The target was cysteine dioxygenase from Segeticoccus rhizosphaerae, and the binder was a 64-residue minibinder with two helices.

Target sequence: MTTLTGRTPGVDHFSGAQLLRTLHLFGSDPELPELLDLRADRRQRRELVETPYLQVWLVSWPVGAGSGWHDHRGAHGAHLVVRGELTEHSWFGGVHEERLGHEGRAFGGSHVHELVNAGHRVALSLHASAPARGVSRYVLRDGRLESVESLEPLIRRG

Starting binder sequence: MTKEEFWDLAGDALFEFLKLHFKIAKKLNLSKKERSKLRKKMVKEFFKLFDKFPEILEKKKKKK

In silico complex, binder last:
């Protein structure tokens, strides 16, 4: 009943499921890989949608490249591997590892993770976050995640 | 209407709007640069309505 009055806290954005559905739509574009230089030796990013309500970006990952540990400041998100493979390390009282398939994954506002290309060829992935809040970054030391205060958030990475 | 219901409908609308974008880009055989410009403009205009919807919903609620 209180939801009809606009008093429901925390529901001011697209859901993770809607984000993932949107990523699959972008991922079906056969010209998507042409937007980045897949031979570059550094990660590259390109914004596909950039609004306060929704960010969508494309990332290329040379072998060995990683995002570093980060959260999304309460924003919901999703990622989808389009080419190659990525490994996700997630924090749930310790490090959990998952090799990502091409079905994609949605996640909630408390998700803390990093992505790494531990494969043998360049990877390509799509990412979304809602709303646009940037990231807070962490470093894993002695089995603990410690925040890094000095880095400016990369708003487009969500 | 709840905020959750609004965002559900907005998400469905955005999804269909993006499908339209891809159909237009393909039918017109747009270049990568033209596709990016069209998409960004379409999405920007779509979300301009969002700046007004929360206020509209609040005003209707107050009048009841």
């Amino acid at each position: 009943m209180t939801t009809l009055t606009g008093r429901t806290p925390g529901v001011d954005h697209f859901s993770g499921a809607q984000l993932l559905r949107t990523l699959h739509l972008f991922g079906s574009d056969p010209e998507l890989p042409e937007l980045l230089d897949l031979r570059a030796d550094r990660r590259q990013r390109r914004e596909l949608v950039e609004t306060p309500y929704l960010q969508v970006w494309l990332v290329s990952w040379p072998v060995g490249a990683g995002s570093g540990w980060h959260d999304h400041r309460g924003a919901h998100g999703a990622h989808l591997v389009v080419r190659g493979e990525l490994t996700e390390h997630s924090w749930f009282g310790g490090v959990h590892e998952e090799r990502l398939g091409h079905e994609g994954r949605a996640f909630g506002g408390s998700h803390v993770h990093e992505l790494v290309n531990a494969g043998h060829r360049v990877a390509l992935s799509l990412h979304a976050s809602a709303p646009a809040r940037g990231v807070s970054r962490y470093v894993l030391r002695d089995g603990r995640l410690e925040s890094v205060e000095s880095l400016e958030p990369l708003i487009r990475r969500g | 209407m709840t905020k959750e219901e609004f965002w559900d409908l907005a998400g469905d609308a955005l999804f269909e709007f993006l499908k339209l974008h891809f159909k237009i880009a393909k039918k017109l055989n747009l270049s990568k640069k033209e596709r990016s410009k069209l998409r960004k403009k379409m999405v920007k205009e779509f979300f301009k309505l969002f700046d007004k919807f929360p206020e509209i919903l609040e005003k209707k609620k107050k009048k009841k």

The site on the target comprised a loop running from Val11 to Phe14, a helical stretch bearing Gln18, Arg21, Thr22, Leu25 and Phe26, an acidic patch around Asp29, Glu31 and Glu34, and a strand-and-loop region from Leu48 to Leu54. All structures and binding effects described here were computed, not measured. Each design was built on, and compared with, the best one so far, called the incumbent.

The first design was Phe47Tyr, in the binder's second helix, where the phenylalanine lay against target Phe14, Thr51, Tyr53 and Leu54. The predicted effect on binding was strongly negative. Tyrosine kept Thr51 and Tyr53 but lost Phe14 and Leu54, and binder Val43 parted from target Val49. The added hydroxyl was probably hard to accommodate in this largely nonpolar cluster.

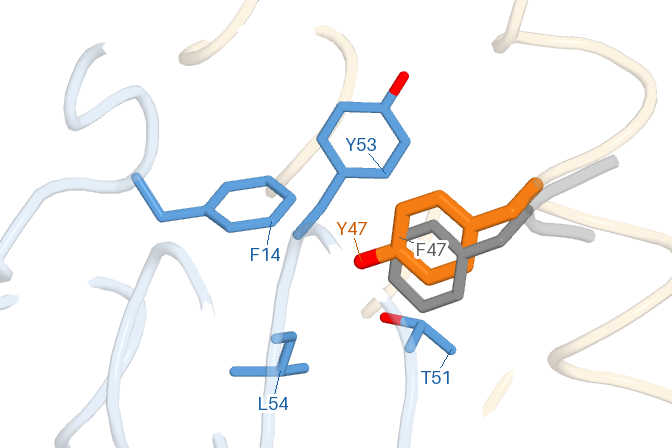
Phe47Tyr beside target Phe14, Thr51, Tyr53 and Leu54, with the old side chain gray, the new one orange and target residues blue. Only one of the repeated predictions is pictured each time, with dashes for its possible hydrogen bonds; the text counts only contacts that most of the models share.

Phe47Asn put a small amide in place of the same ring. Given this substitution, the binder was expected to bind less well. Asparagine hydrogen-bonded to target Thr51 and still touched Tyr53, but it too lost Phe14 and Leu54. Both variants suggested a need for nonpolar contact here, though the contacts did not explain why tyrosine fared worse.

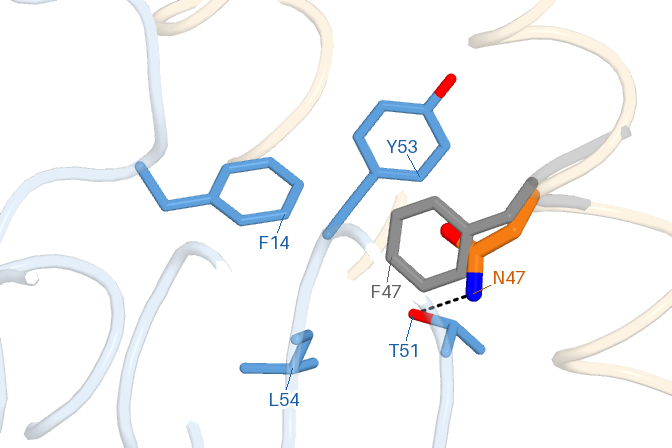
Phe47Asn with target Phe14, Thr51, Tyr53 and Leu54.

Met1Phe changed the binder's N-terminal residue, which had no lasting contact with the target. In predicted binding, the variant was essentially unchanged. The phenylalanine found no regular partner either, so its ring presumably added nothing to the interface.

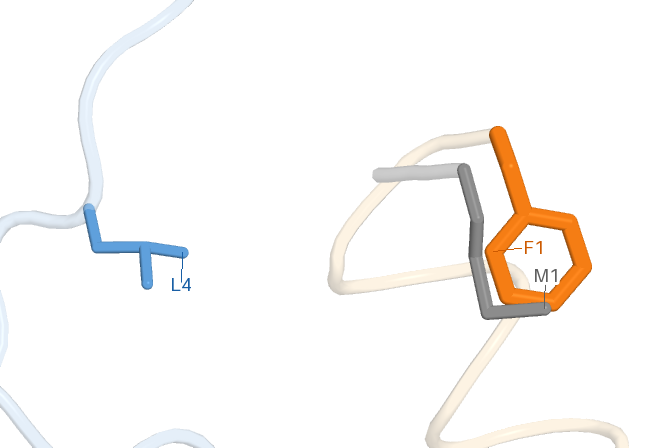
Met1Phe and target Leu4.

Asp12Ala, in the binder's first helix, removed a carboxylate that formed a salt bridge with target Arg21. Against the incumbent, it was predicted to bind about equally well. Alanine only grazed Gln18 and Arg21, and a backbone hydrogen bond from binder Gly11 to Arg21 also disappeared. The salt bridge seemed to be worth little, as is common when water competes for both charges.

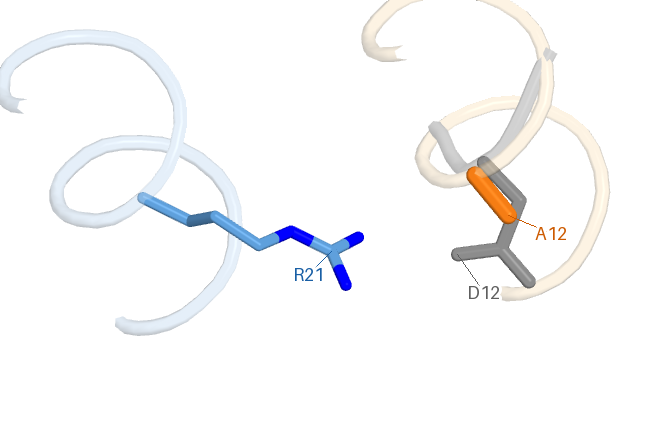
Asp12Ala and target Arg21.

Phe22Glu replaced a first-helix ring that rested on target Leu25, Phe26 and Asp29. With it, the modelled interaction was far weaker than the incumbent's. Glutamate gave up those contacts and merely brushed Ser28, while the binder moved on the target and its Lys32 lost its hold on the Glu34 backbone and Leu35. A negative charge was probably ill suited to a hydrophobic patch with an acidic rim.

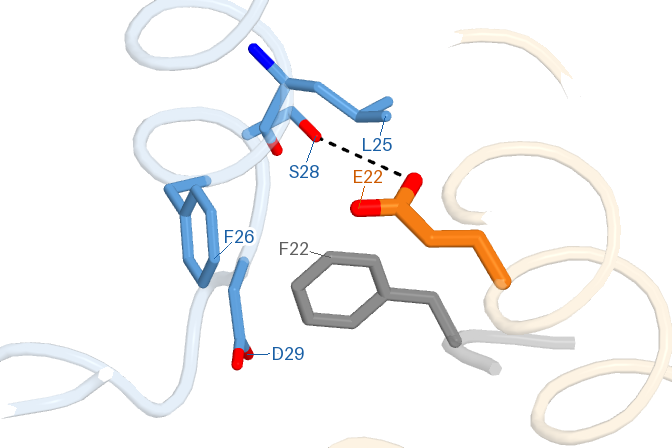
Phe22Glu with target Leu25, Phe26, Ser28 and Asp29.

Phe22Val exchanged that ring for a small, branched hydrophobic group. The computed affinity was reduced. Valine reached target Leu25 but neither Phe26 nor Asp29. Being nonpolar apparently softened the loss, but the side chain seemed too short to span the patch.

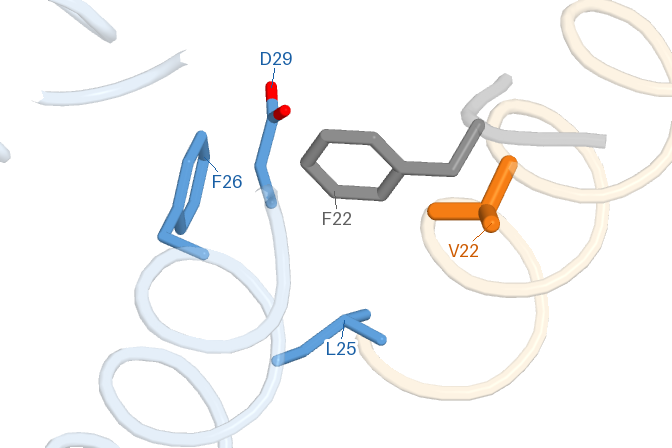
Phe22Val with target Leu25, Phe26 and Asp29.

Trp7Ile altered a first-helix residue that touched target Asp12, His13, Phe14 and Tyr53 and made a hydrogen bond involving the backbone with Gln18. Its predicted effect on binding was positive, and it became the incumbent. Isoleucine retained only Asp12 and Phe14. Elsewhere, binder Asp12 gained a hydrogen bond to target Gln18 and binder Phe15 met target Thr22, while the bond between binder Gly11 and target Arg21 was lost. A smaller side chain may have let the helix settle more comfortably, although the contacts alone did not establish this.

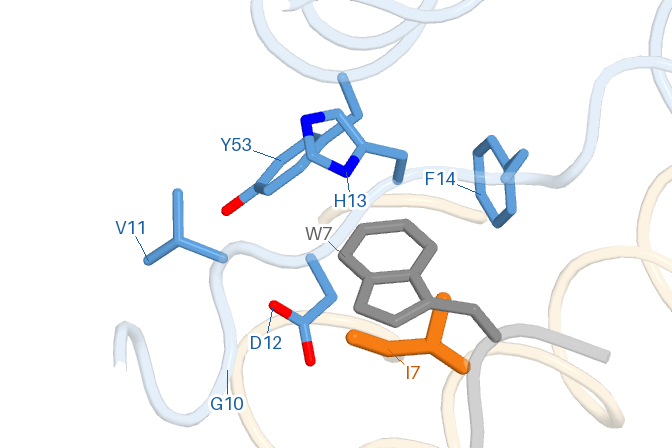
Trp7Ile with target Gly10, Val11, Asp12, His13, Phe14 and Tyr53.

On this new background, Val43Phe enlarged a second-helix residue that sat against target Val49. The binder was expected to hold the target less tightly as a result. Phenylalanine still met Val49, but the first helix rearranged its contacts: binder Ile7 left target Asp12 and Phe14, and binder Asp8 lost its backbone-mediated bond to target Gln18. New contacts to target Val11, Gln18 and Leu54 did not make up for this. The extra bulk may have disturbed how the helices sat.

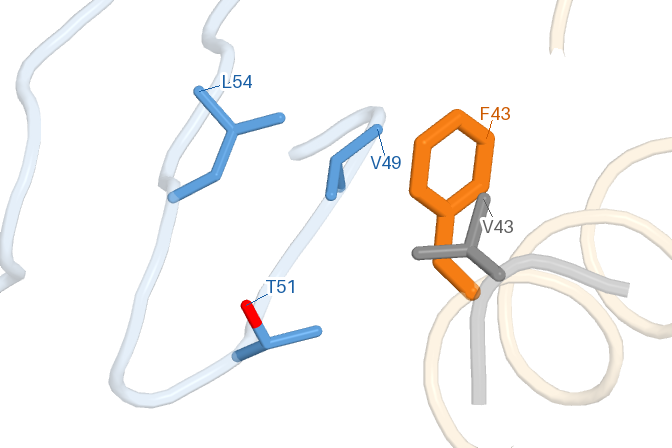
Val43Phe with target Val49, Thr51 and Leu54.

Pro54Lys, farther along the second helix, replaced a proline that did not consistently touch the target. In predicted binding the variant was improved, and it took over as incumbent, with Ile7 retained. Lysine made only glancing contact with target Asp12 and Tyr53. Proline lacks the amide hydrogen needed for helical hydrogen bonding, so its removal may have steadied the helix, and a positive charge near target Asp12 may also have helped.

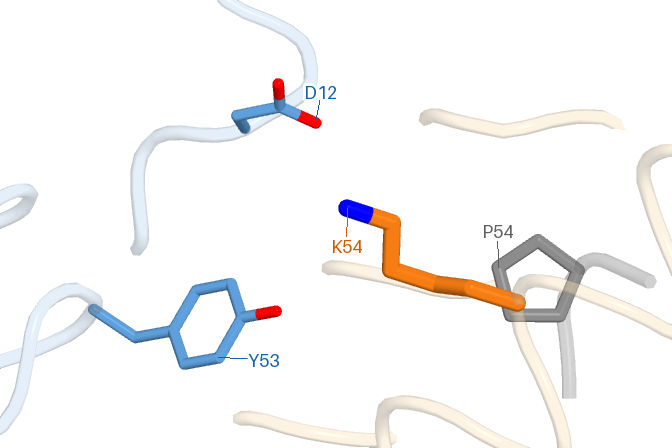
Pro54Lys with target Asp12 and Tyr53.

Arg39Asn shortened a second-helix side chain that lay along target Phe26 and Leu48 and hydrogen-bonded to the Leu48 backbone. Relative to the incumbent, it was predicted to bind worse. Asparagine had no persistent partner, and binder Leu14, Phe15 and Leu18 lost touch with target Phe14, Thr22 and Phe26, respectively. Arginine probably suited this spot because its long stem could cover nonpolar surface while its tip reached a backbone carbonyl.

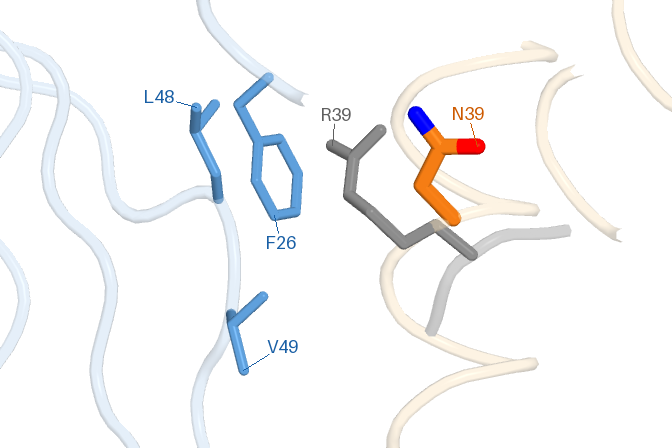
Arg39Asn with target Phe26, Leu48 and Val49.

Lys37Glu reversed the charge of a second-helix residue that lay clear of the target. The modelled interaction roughly matched the incumbent's. Glutamate stayed clear too, which likely explained the tolerance, and the contact between binder Val43 and target Val49 lapsed without evident cost.

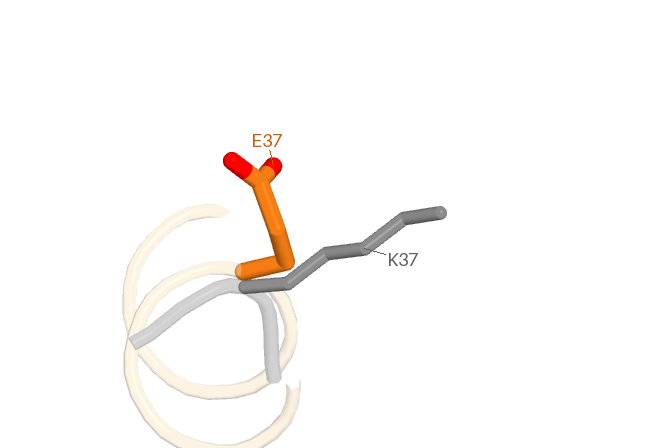
Lys37Glu, with no target residue close enough to be drawn.

Phe22Met returned to the binder ring that, in the incumbent, covered target Leu25 and Phe26. The computed affinity was compromised. Like valine, methionine kept Leu25 and missed Phe26, while binder Lys32 traded target Leu35 for Glu31 and a salt bridge with Glu34. A longer, flexible chain apparently could not stand in for a broad aromatic face.

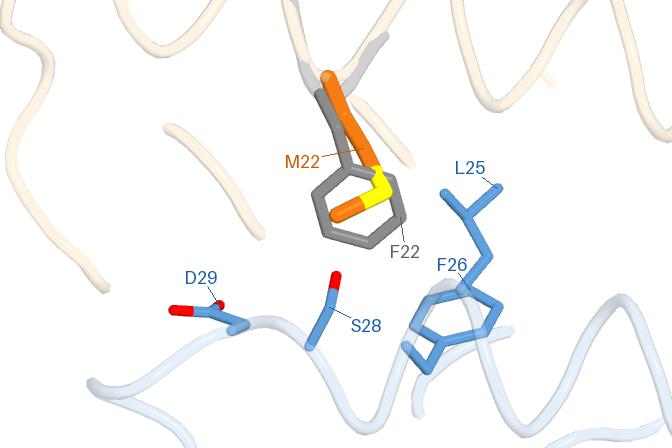
Phe22Met with target Leu25, Phe26, Ser28 and Asp29.

Lys52Glu reversed the charge of another second-helix residue without a regular target partner. The predicted effect on binding was about neutral. Glutamate likewise remained free, so this position probably lay outside the interface. A salt bridge appeared between binder Asp8 and target Arg7 but brought no clear benefit.

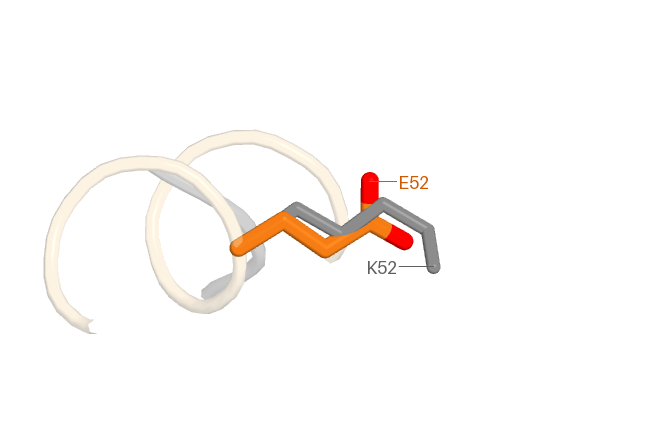
Lys52Glu, with no target residue near enough to appear.

Phe22Glu was then applied to the incumbent carrying Ile7 and Lys54, again replacing the ring over target Leu25 and Phe26. The resulting binder was expected to bind much less well. This time the carboxylate sat close to the like-charged target Asp29, and binder Arg39 lost its packing against target Leu48. Charge repulsion, added to the loss of hydrophobic cover, plausibly explained why glutamate cost more than valine or methionine.

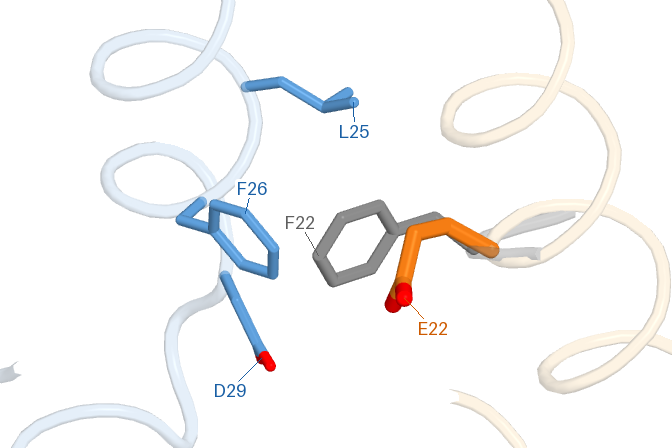
Phe22Glu with target Leu25, Phe26 and Asp29.

Phe50Arg replaced a second-helix ring that leaned on target Tyr53 in the incumbent. In predicted binding, the variant was impaired. Arginine still touched Tyr53 and added a salt bridge with target Asp12, but binder Ile7 lost target Phe14 and binder Asp51 no longer lay against Tyr53. The new ion pair apparently did not repay the disruption around these aromatic residues.

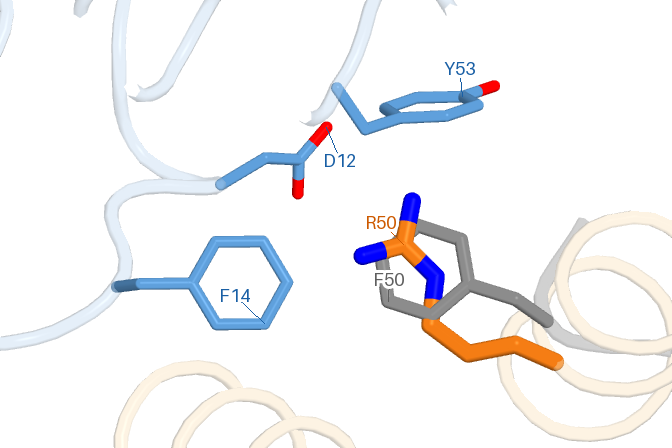
Phe50Arg with target Asp12, Phe14 and Tyr53.

Glu4Asp shortened an acidic side chain near the start of the first helix that only skimmed target Val11. It was predicted to bind about as well as the incumbent. Aspartate lay against target Arg7, which also formed a salt bridge with binder Asp8, while binder Val43 lost target Val49. Such a conservative change at the edge of the site probably mattered little.

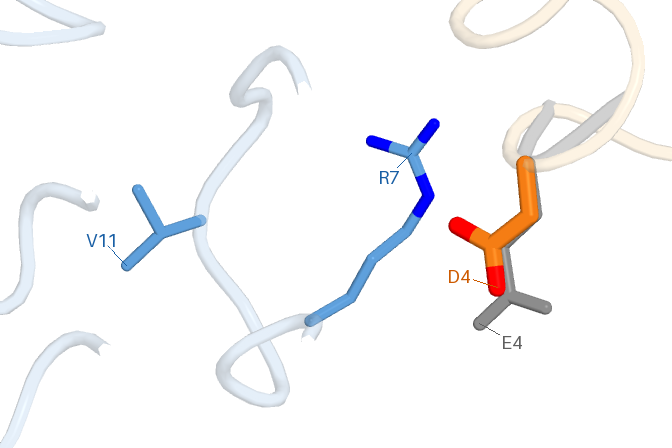
Glu4Asp with target Arg7 and Val11.

Phe50Met put a flexible nonpolar chain in place of the binder ring beside target Tyr53. The modelled interaction was weaker than the incumbent's. Methionine made no sustained contact with the target, and binder Leu18 lost target Phe26. Together with the arginine variant, this suggested that the ring itself was useful, perhaps for both meeting Tyr53 and supporting its neighbors.

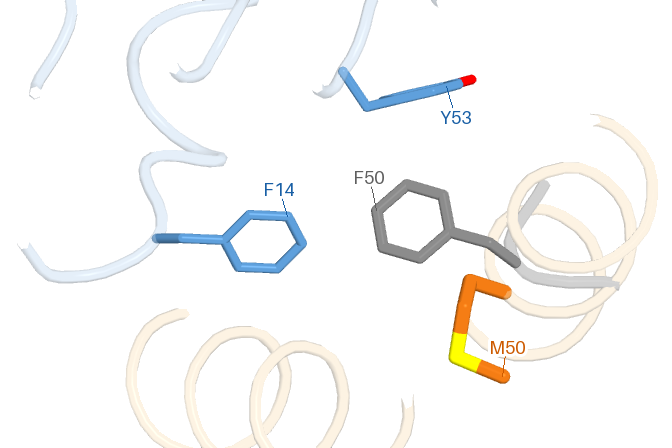
Phe50Met with target Phe14 and Tyr53.

Phe15Asp changed a first-helix residue whose ring spread across target Arg21, Thr22 and Leu25. The computed affinity was lowered. Aspartate formed a salt bridge with Arg21 and a hydrogen bond with Gln18 and still touched Leu25, but it lost Thr22. Binder Asp8 and Asp12 each lost a hydrogen bond to target Gln18. The new polar bonds thus seemed to displace existing ones while sacrificing nonpolar cover.

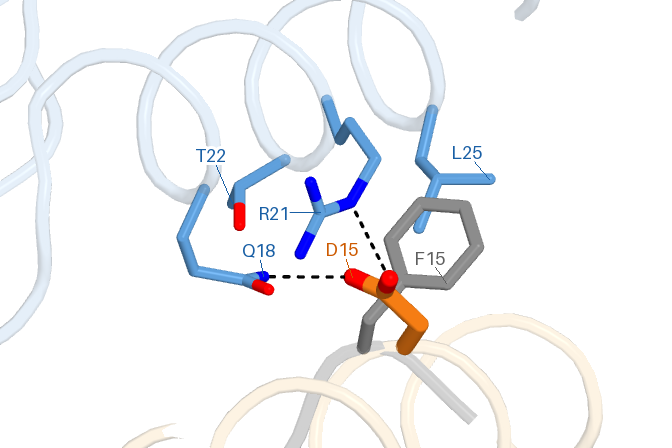
Phe15Asp with target Gln18, Arg21, Thr22 and Leu25.

The best design overall carried Trp7Ile and Pro54Lys. It was predicted to bind far better than the starting design, and its interface was modelled with confidence.

Final binder sequence: MTKEEFIDLAGDALFEFLKLHFKIAKKLNLSKKERSKLRKKMVKEFFKLFDKFKEILEKKKKKK

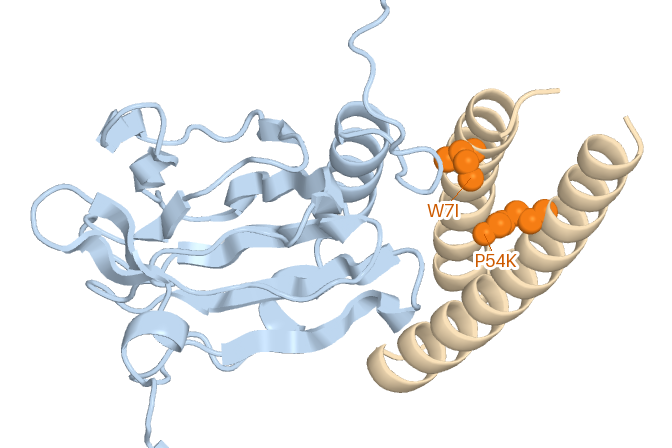
The final complex, with the target pale blue, the binder pale orange and the side chains that differ from the start, Ile7 and Lys54, as orange spheres.

For this target, the predictions favored a binder with phenylalanines over the hydrophobic patches: Phe22 on target Leu25 and Phe26, Phe47 among Phe14, Thr51, Tyr53 and Leu54, Phe15 across Arg21, Thr22 and Leu25, and Phe50 beside Tyr53. They also favored the long Arg39 reaching target Phe26 and Leu48, isoleucine over tryptophan at binder position 7, valine over phenylalanine at 43, and lysine over proline at 54. Binder positions 1, 4, 12, 37 and 52 tolerated the substitutions tried. The changes to avoid, by these predictions, were above all an acid at position 22, near target Asp29, and a hydroxyl on the ring at 47. More generally, exchanging an interface phenylalanine for a new hydrogen bond or salt bridge was disfavored wherever it occurred.